Q: The target is an ANR family transcriptional regulator from Yersiniaceae.

Target sequence: MAKVYNSKTPKSPSSAFLQLHTKAGALAERSLYRRAAEVWRGGHTSAGLTEQERDLCVHNADLCAGQAKYTGKPES

Starting antibody Fv: VH: EVQLVQSGAEVKKPGESLNISCKASGYTFTYHAIAWVRQLPGKGLEWMGIINPRIETTRYSPSFQGQVTISADKSISTAYLQWRSLKASDSAVYYCARVIMVEYAFDLWGRGTLVTVSS VL: QSVLTQPPSVSGAPGQRVTISCAGSSSSSSGGVYVYWYQQLPGTAPKLLIYGLFLRPSGVPDRFSGSKSGTSASLAITGLQAEDEADYYCQSVIVGNHFRIVFGTGTKVTVL

Here is the predicted structure of the unmutated complex.
Amino acid sequence: MAKVYNSKTPKSPSSAFLQLHTKAGALAERSLYRRAAEVWRGGHTSAGLTEQERDLCVHNADLCAGQAKYTGKPES
Amino acid sequence: EVQLVQSGAEVKKPGESLNISCKASGYTFTYHAIAWVRQLPGKGLEWMGIINPRIETTRYSPSFQGQVTISADKSISTAYLQWRSLKASDSAVYYCARVIMVEYAFDLWGRGTLVTVSS
Amino acid sequence: QSVLTQPPSVSGAPGQRVTISCAGSSSSSSGGVYVYWYQQLPGTAPKLLIYGLFLRPSGVPDRFSGSKSGTSASLAITGLQAEDEADYYCQSVIVGNHFRIVFGTGTKVTVL
């Protein structure tokens, strides 16, 4: 069923999601992928996130964790 | 301005080597990975590989592993795509693209380099 | 090899809504599918339209929107305009045993 066709679908991410995106992005720019994954994982329960944003946080955490595995750079 | 400037079109014969370049300007080169994408004539987009110039690591698509070399020179903010021996089937447009590091989306693209390999 | 399947073409009249599907892209531990969308105008480089489900780069109109359902994702274009006539690609990231970036098969949008 195509919820996507509702013209009232939210157009902008929440402030809570943007704060997580900025923090994780700064870490990822430094190739600190394990720490970026922790930001996404720790943040997915933050107040103000929509359900879709919480799911996306988990997805982004998985992406970052996968990159930490393949970069060969220890973060600990 | 923020841009990726690719080297010019190439006409080559099978068996020749080739090095094409992608020069970044207007942003901090080491904050973003660079990906290479092939587009065969009349076909879709194919990811070839990605380089993270900060830690100098490269990842290749399985289809391109061993077929090309991706490298970067941080001192001149430039990424490269290299062939040791071109095939006629390598005739294509090759794009470089800047990678958003969190999502691995390509938010800035070069204009492409047309490579024609013919006898 | 992973494949993201899109319809070869879709069409619509000016002002109408069209949708483009992208199937075969489940990559989340929650079973969701997350894809990014690109527009390629004839003779030009691709341009990022949508990433992170709903993030749009500066300059991309809000009549472009993304969504997901199960193993399928969709791009919707509302208020279709002649300038929207282009090829559209979805893209996902596979992180399992081997990192890889995968593009969809592409969809030509025709404005009637």

A: Every binding outcome here is a prediction drawn from a modeled interface, so neither structures nor outcomes are measured.

Q: Numbering each chain sequentially, the first mutant is N to P at position 97 in light CDR3, where the asparagine has a backbone hydrogen bond with target Y70. What happens?

A: Computed binding holds about level, and the starting design stays as the template. Proline rests against target Y70, which may make up for the lost bond.

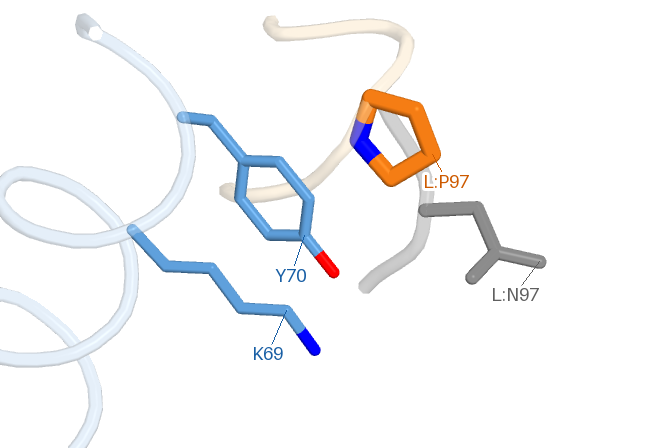
Light N to P at position 97, with the old side chain gray, the new one orange, and target K69 and Y70 blue. Dashes in these pictures mark polar contacts in a single prediction; some don't hold up in repeat predictions, and the text doesn't count them.

Q: In CDR1, light S29 hydrogen-bonds to target D62. What about S to L at position 29?

A: Computed binding goes down. The mutant cannot be placed reliably, so its contacts are unknown; leucine may be too bulky here.

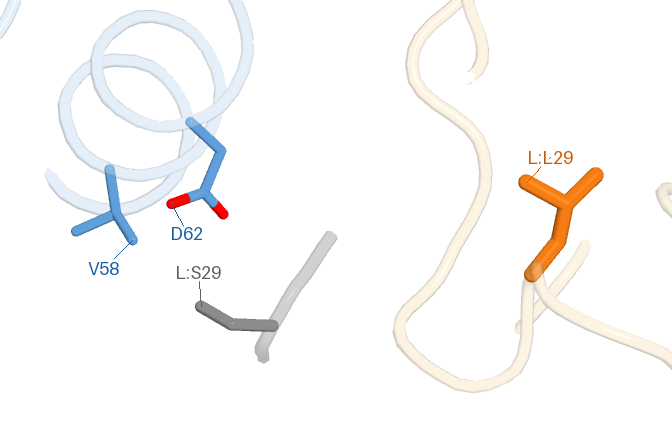
Light S to L at position 29, overlaid on the template's pose near target V58 and D62.

Q: And S to G at position 29, replacing that same serine?

A: There is little change, so serine stays. Glycine makes no lasting contact, suggesting that the bond to target D62 is dispensable.

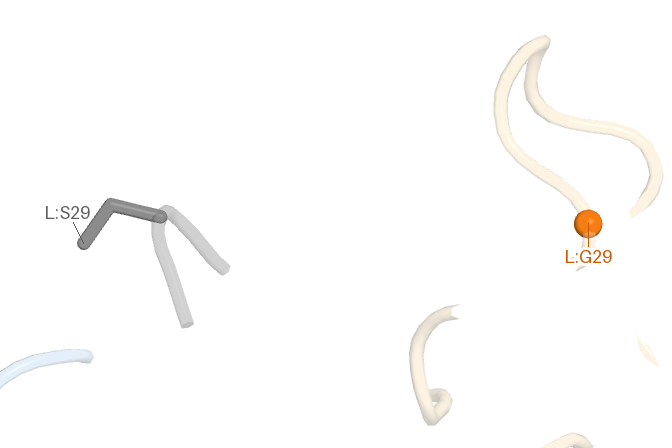
Light S to G at position 29, with the template overlaid on the new pose and no target residue close enough to draw.

Q: Light V93, in CDR3, lies against target L63. How does V to I at position 93 fare?

A: About the same as the template, which keeps valine. Isoleucine also meets target L63, so either branched hydrophobic side chain seems to serve.

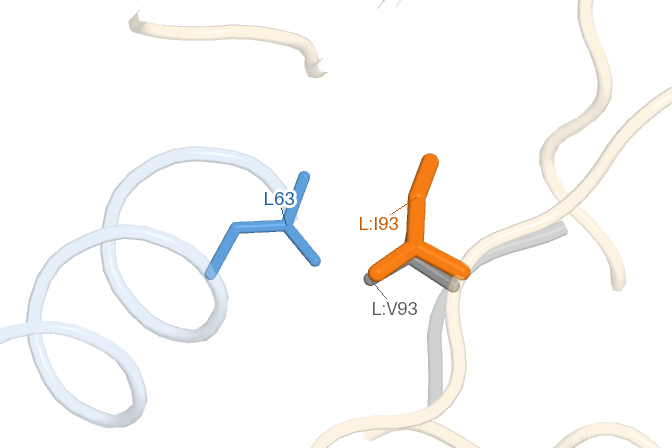
Light V to I at position 93, beside target L63.

Q: What about L to N at position 53 in light CDR2, where leucine touches target Q52?

A: Computed binding goes down sharply, and no dependable pose emerges. Perhaps the small, polar asparagine offers too little nonpolar surface for packing.

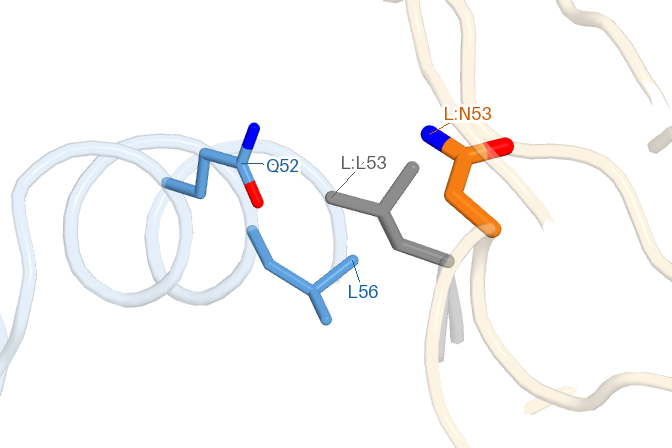
Light L to N at position 53, overlaid on the template's pose near target Q52 and L56.

Q: Heavy Y31, in CDR1, leans on target E29. What does Y to F at position 31 do?

A: It sends computed binding up, and this mutant becomes the template. Phenylalanine still leans on target E29, so the ring appears sufficient, though the contacts don't explain why removing the hydroxyl helps.

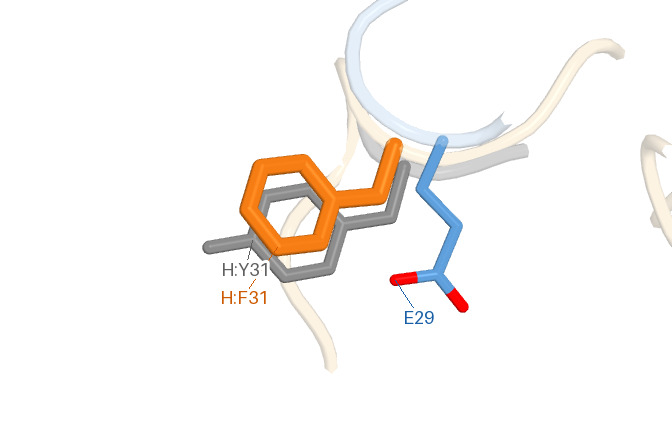
Heavy Y to F at position 31, beside target E29.

Q: Light G52, in CDR2, only grazes target L56. What follows from G to Y at position 52?

A: Computed binding goes down. Tyrosine also just brushes target L56, while the pose shifts and three contacts disappear: heavy M101 with target A28, light Y34 with target D55, and light F54 with target E53. Fitting the ring in probably displaces the binder.

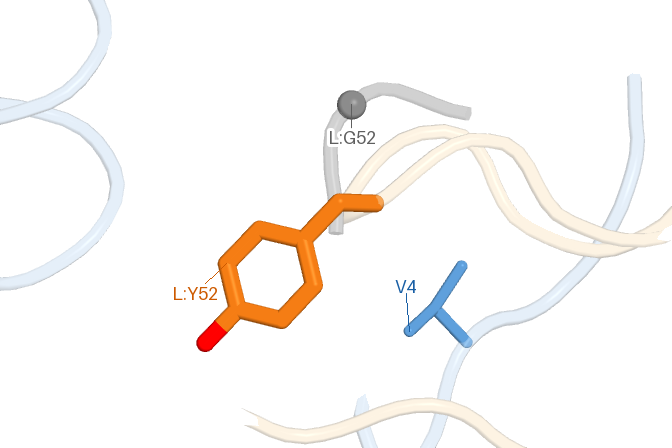
Light G to Y at position 52, with the template overlaid on the new pose and target V4 drawn.

Q: In CDR3, light F99 makes glancing contact with target Q67. How about F to H at position 99?

A: That takes computed binding down. Histidine hydrogen-bonds to the backbone of target L63 and touches target G66, but heavy M101 loses target A28. The new bond may not repay the cost of burying a more polar ring.

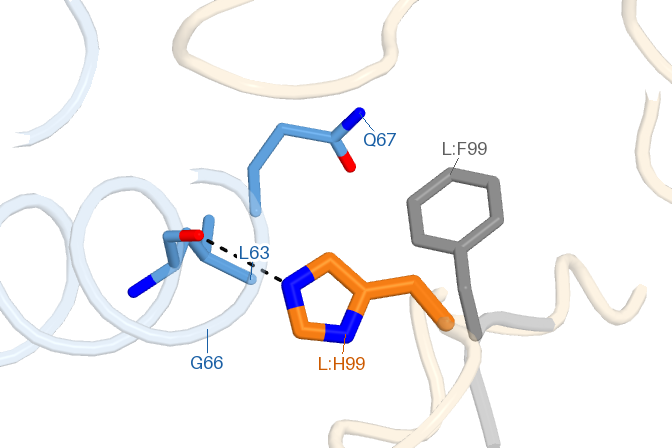
Light F to H at position 99, with target L63, G66 and Q67.

Q: Heavy R59, in CDR2, lies against target Y70. What comes of R to V at position 59?

A: Computed binding goes down steeply, leaving no trustworthy pose. Arginine's long chain and flat, charged tip suit an aromatic neighbor, and valine is probably too short to reach it.

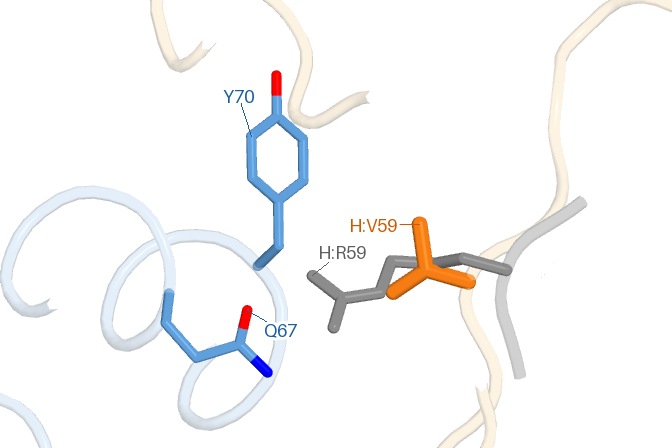
Heavy R to V at position 59, with target Q67 and Y70.

Q: In the same loop, heavy N52 hydrogen-bonds to target S31 and Y33. And N to S at position 52?

A: With serine, computed binding goes down. It holds no stable contact, likely being too short to bridge the pair, and the pose moves. Light Y34 gains a bond to target D55 and light N97 packs against target Y70, but contacts with target R30, T71 and Q52 are lost.

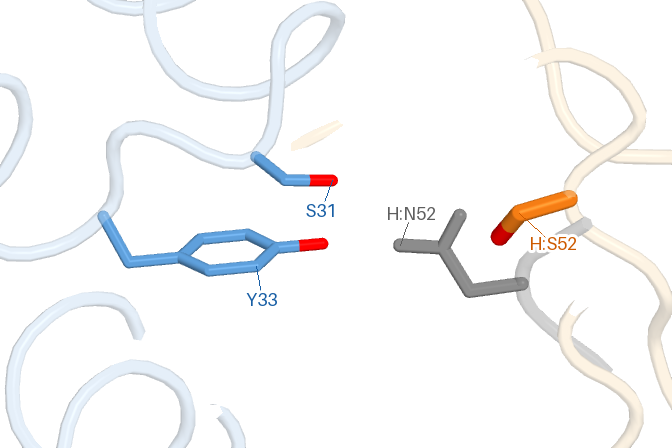
Heavy N to S at position 52, with target S31 and Y33.

Q: Light V95, in CDR3, sits on target L63. What does V to R at position 95 give?

A: Computed binding goes down, even though arginine still touches target L63 and forms a salt bridge with target D62. Stripping water from a charge beside a hydrophobic patch may cost more than the bridge returns.

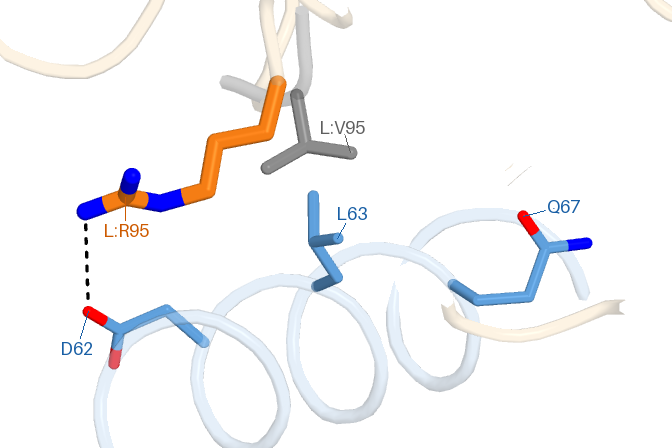
Light V to R at position 95, with target D62, L63 and Q67.

Q: Back at light V93, against target L63, what about V to S at position 93?

A: Computed binding goes far down, with no reliable pose to inspect. Since isoleucine is tolerated, the likely problem is the loss of hydrophobic bulk.

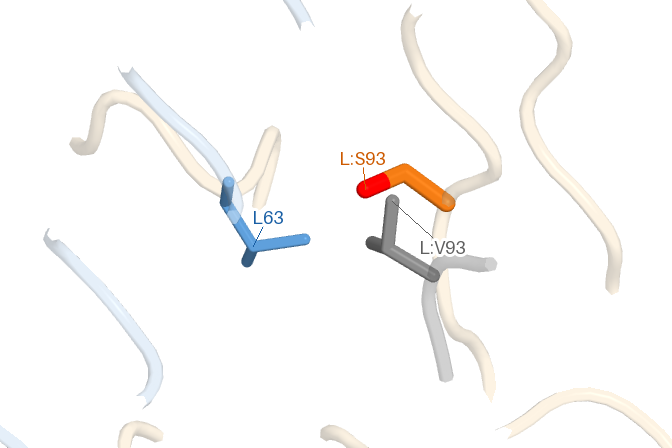
Light V to S at position 93, beside target L63.

Q: Light F54, in CDR2, nestles among target P13, F17, E53 and L56. How does F to Y at position 54 turn out?

A: The swap brings computed binding down. Tyrosine touches target P10 instead, and heavy R54 loses its bond to the backbone of target R30. The hydroxyl seems a poor fit for this largely nonpolar niche.

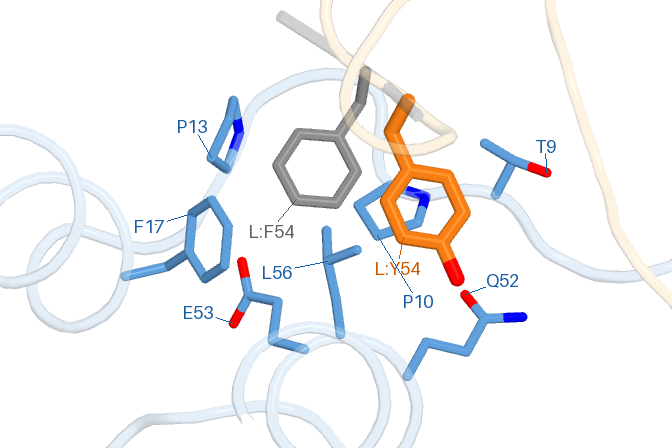
Light F to Y at position 54, with target residues including P10, P13, F17, E53 and L56.

Q: Heavy Y104, in CDR3, both packs against and hydrogen-bonds to target Q67. What about Y to N at position 104?

A: Computed binding goes down. Asparagine keeps the bond without the packing, suggesting that the ring matters. Elsewhere, light G96 and H98 gain backbone bonds with target Y70, while heavy V102 loses target N60 and light L53 loses target Q52.

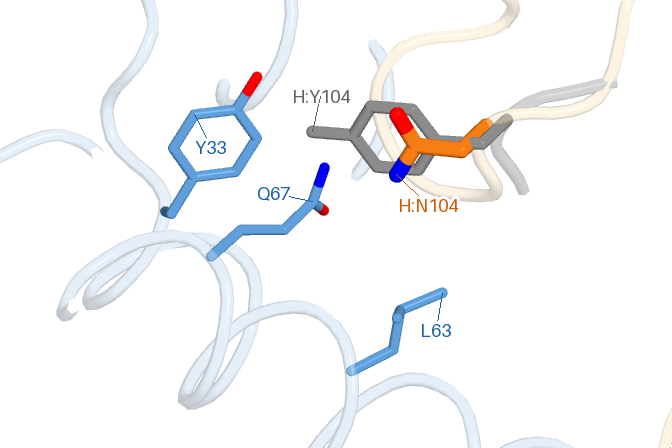
Heavy Y to N at position 104, with target Y33, L63 and Q67.

Q: Nearby, heavy M101 touches target A28 and Y33. What does M to P at position 101 do?

A: Computed binding goes up, and the swap joins heavy F31 in the template. Proline sits against target A28 and E29. Its rigid ring may steady the loop in a shape that suits this helix.

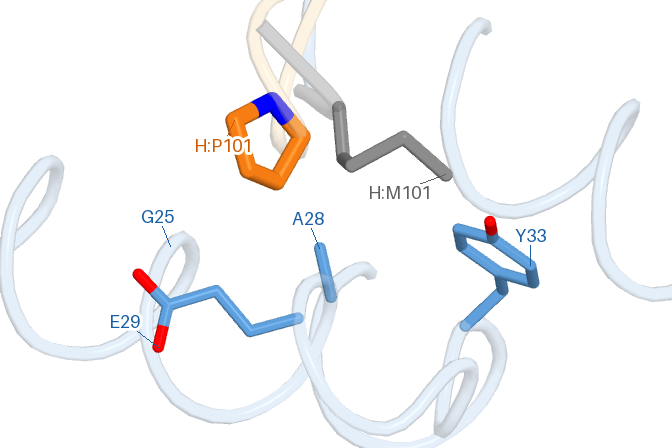
Heavy M to P at position 101, with target G25, A28, E29 and Y33.

Q: In this template, light L53 only skims target Q52 and L56. How about L to Y at position 53?

A: Tyrosine moves computed binding up and is carried forward. It hydrogen-bonds to target D55 and packs against target L56, although light V93 loses target L63. A ring with a polar tip plausibly suits these adjacent hydrophobic and acidic residues.

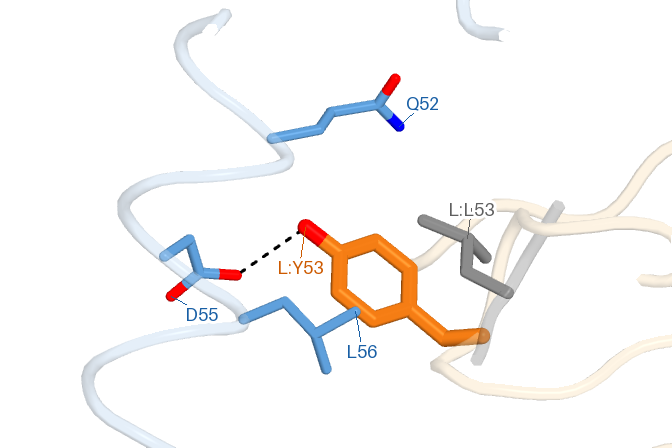
Light L to Y at position 53, with target Q52, D55 and L56.

Q: Light V95 now contacts target L63 and G66. What happens with V to I at position 95?

A: Computed binding is essentially unchanged, so valine stays. Isoleucine keeps both contacts and light F99 picks up target Y70, but the extra carbon apparently adds little.

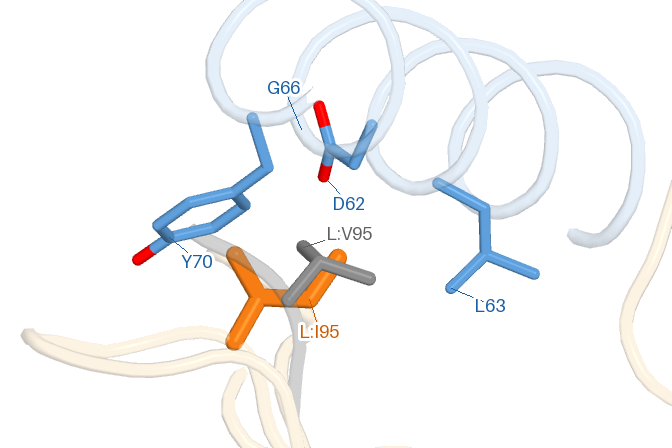
Light V to I at position 95, with target D62, L63, G66 and Y70.

Q: Which design is best overall?

A: The one combining heavy Y to F at position 31, heavy M to P at position 101 and light L to Y at position 53. Its computed binding is far above the starting design's, with moderate confidence in the predicted interface.

Its sequence: VH: EVQLVQSGAEVKKPGESLNISCKASGYTFTFHAIAWVRQLPGKGLEWMGIINPRIETTRYSPSFQGQVTISADKSISTAYLQWRSLKASDSAVYYCARVIPVEYAFDLWGRGTLVTVSS VL: QSVLTQPPSVSGAPGQRVTISCAGSSSSSSGGVYVYWYQQLPGTAPKLLIYGYFLRPSGVPDRFSGSKSGTSASLAITGLQAEDEADYYCQSVIVGNHFRIVFGTGTKVTVL

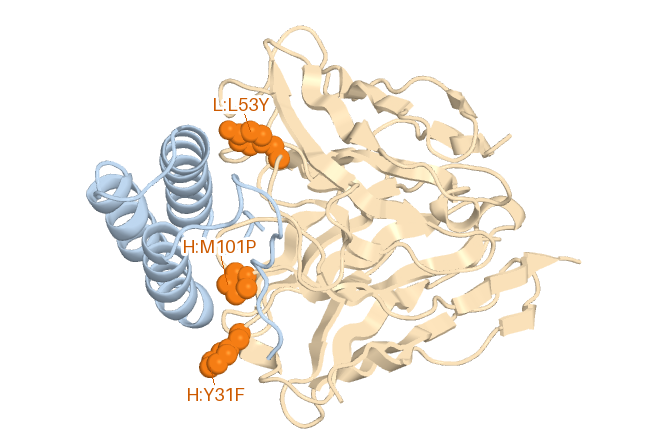
The whole final complex, with the target pale blue, the binder pale orange and the changed side chains as orange spheres.

Q: What does this target want from a binder?

A: Around target A28 to Y33, the predictions favor phenylalanine at heavy 31, proline at heavy 101, and asparagine at heavy 52 for its two hydrogen bonds. At target Q67 and Y70, they favor large side chains that both pack and bond, namely heavy Y104 and R59. Heavy V102 and E103 also engage target H21, though no swap tests them.

Near target D55 and L56, the preferred rings are tyrosine at light 53 and phenylalanine at light 54. Around target L63, valine or isoleucine suits light 93 and 95, and phenylalanine beats histidine at light 99.

The predictions argue against bulk at light 29 and 52, small polar residues at light 53 and 93, arginine at light 95, and shortening heavy 52, 59 or 104. Here they favor a new polar bond when it comes with a large packing surface, as at light Y53, over one gained by giving up a well-placed hydrophobic side chain.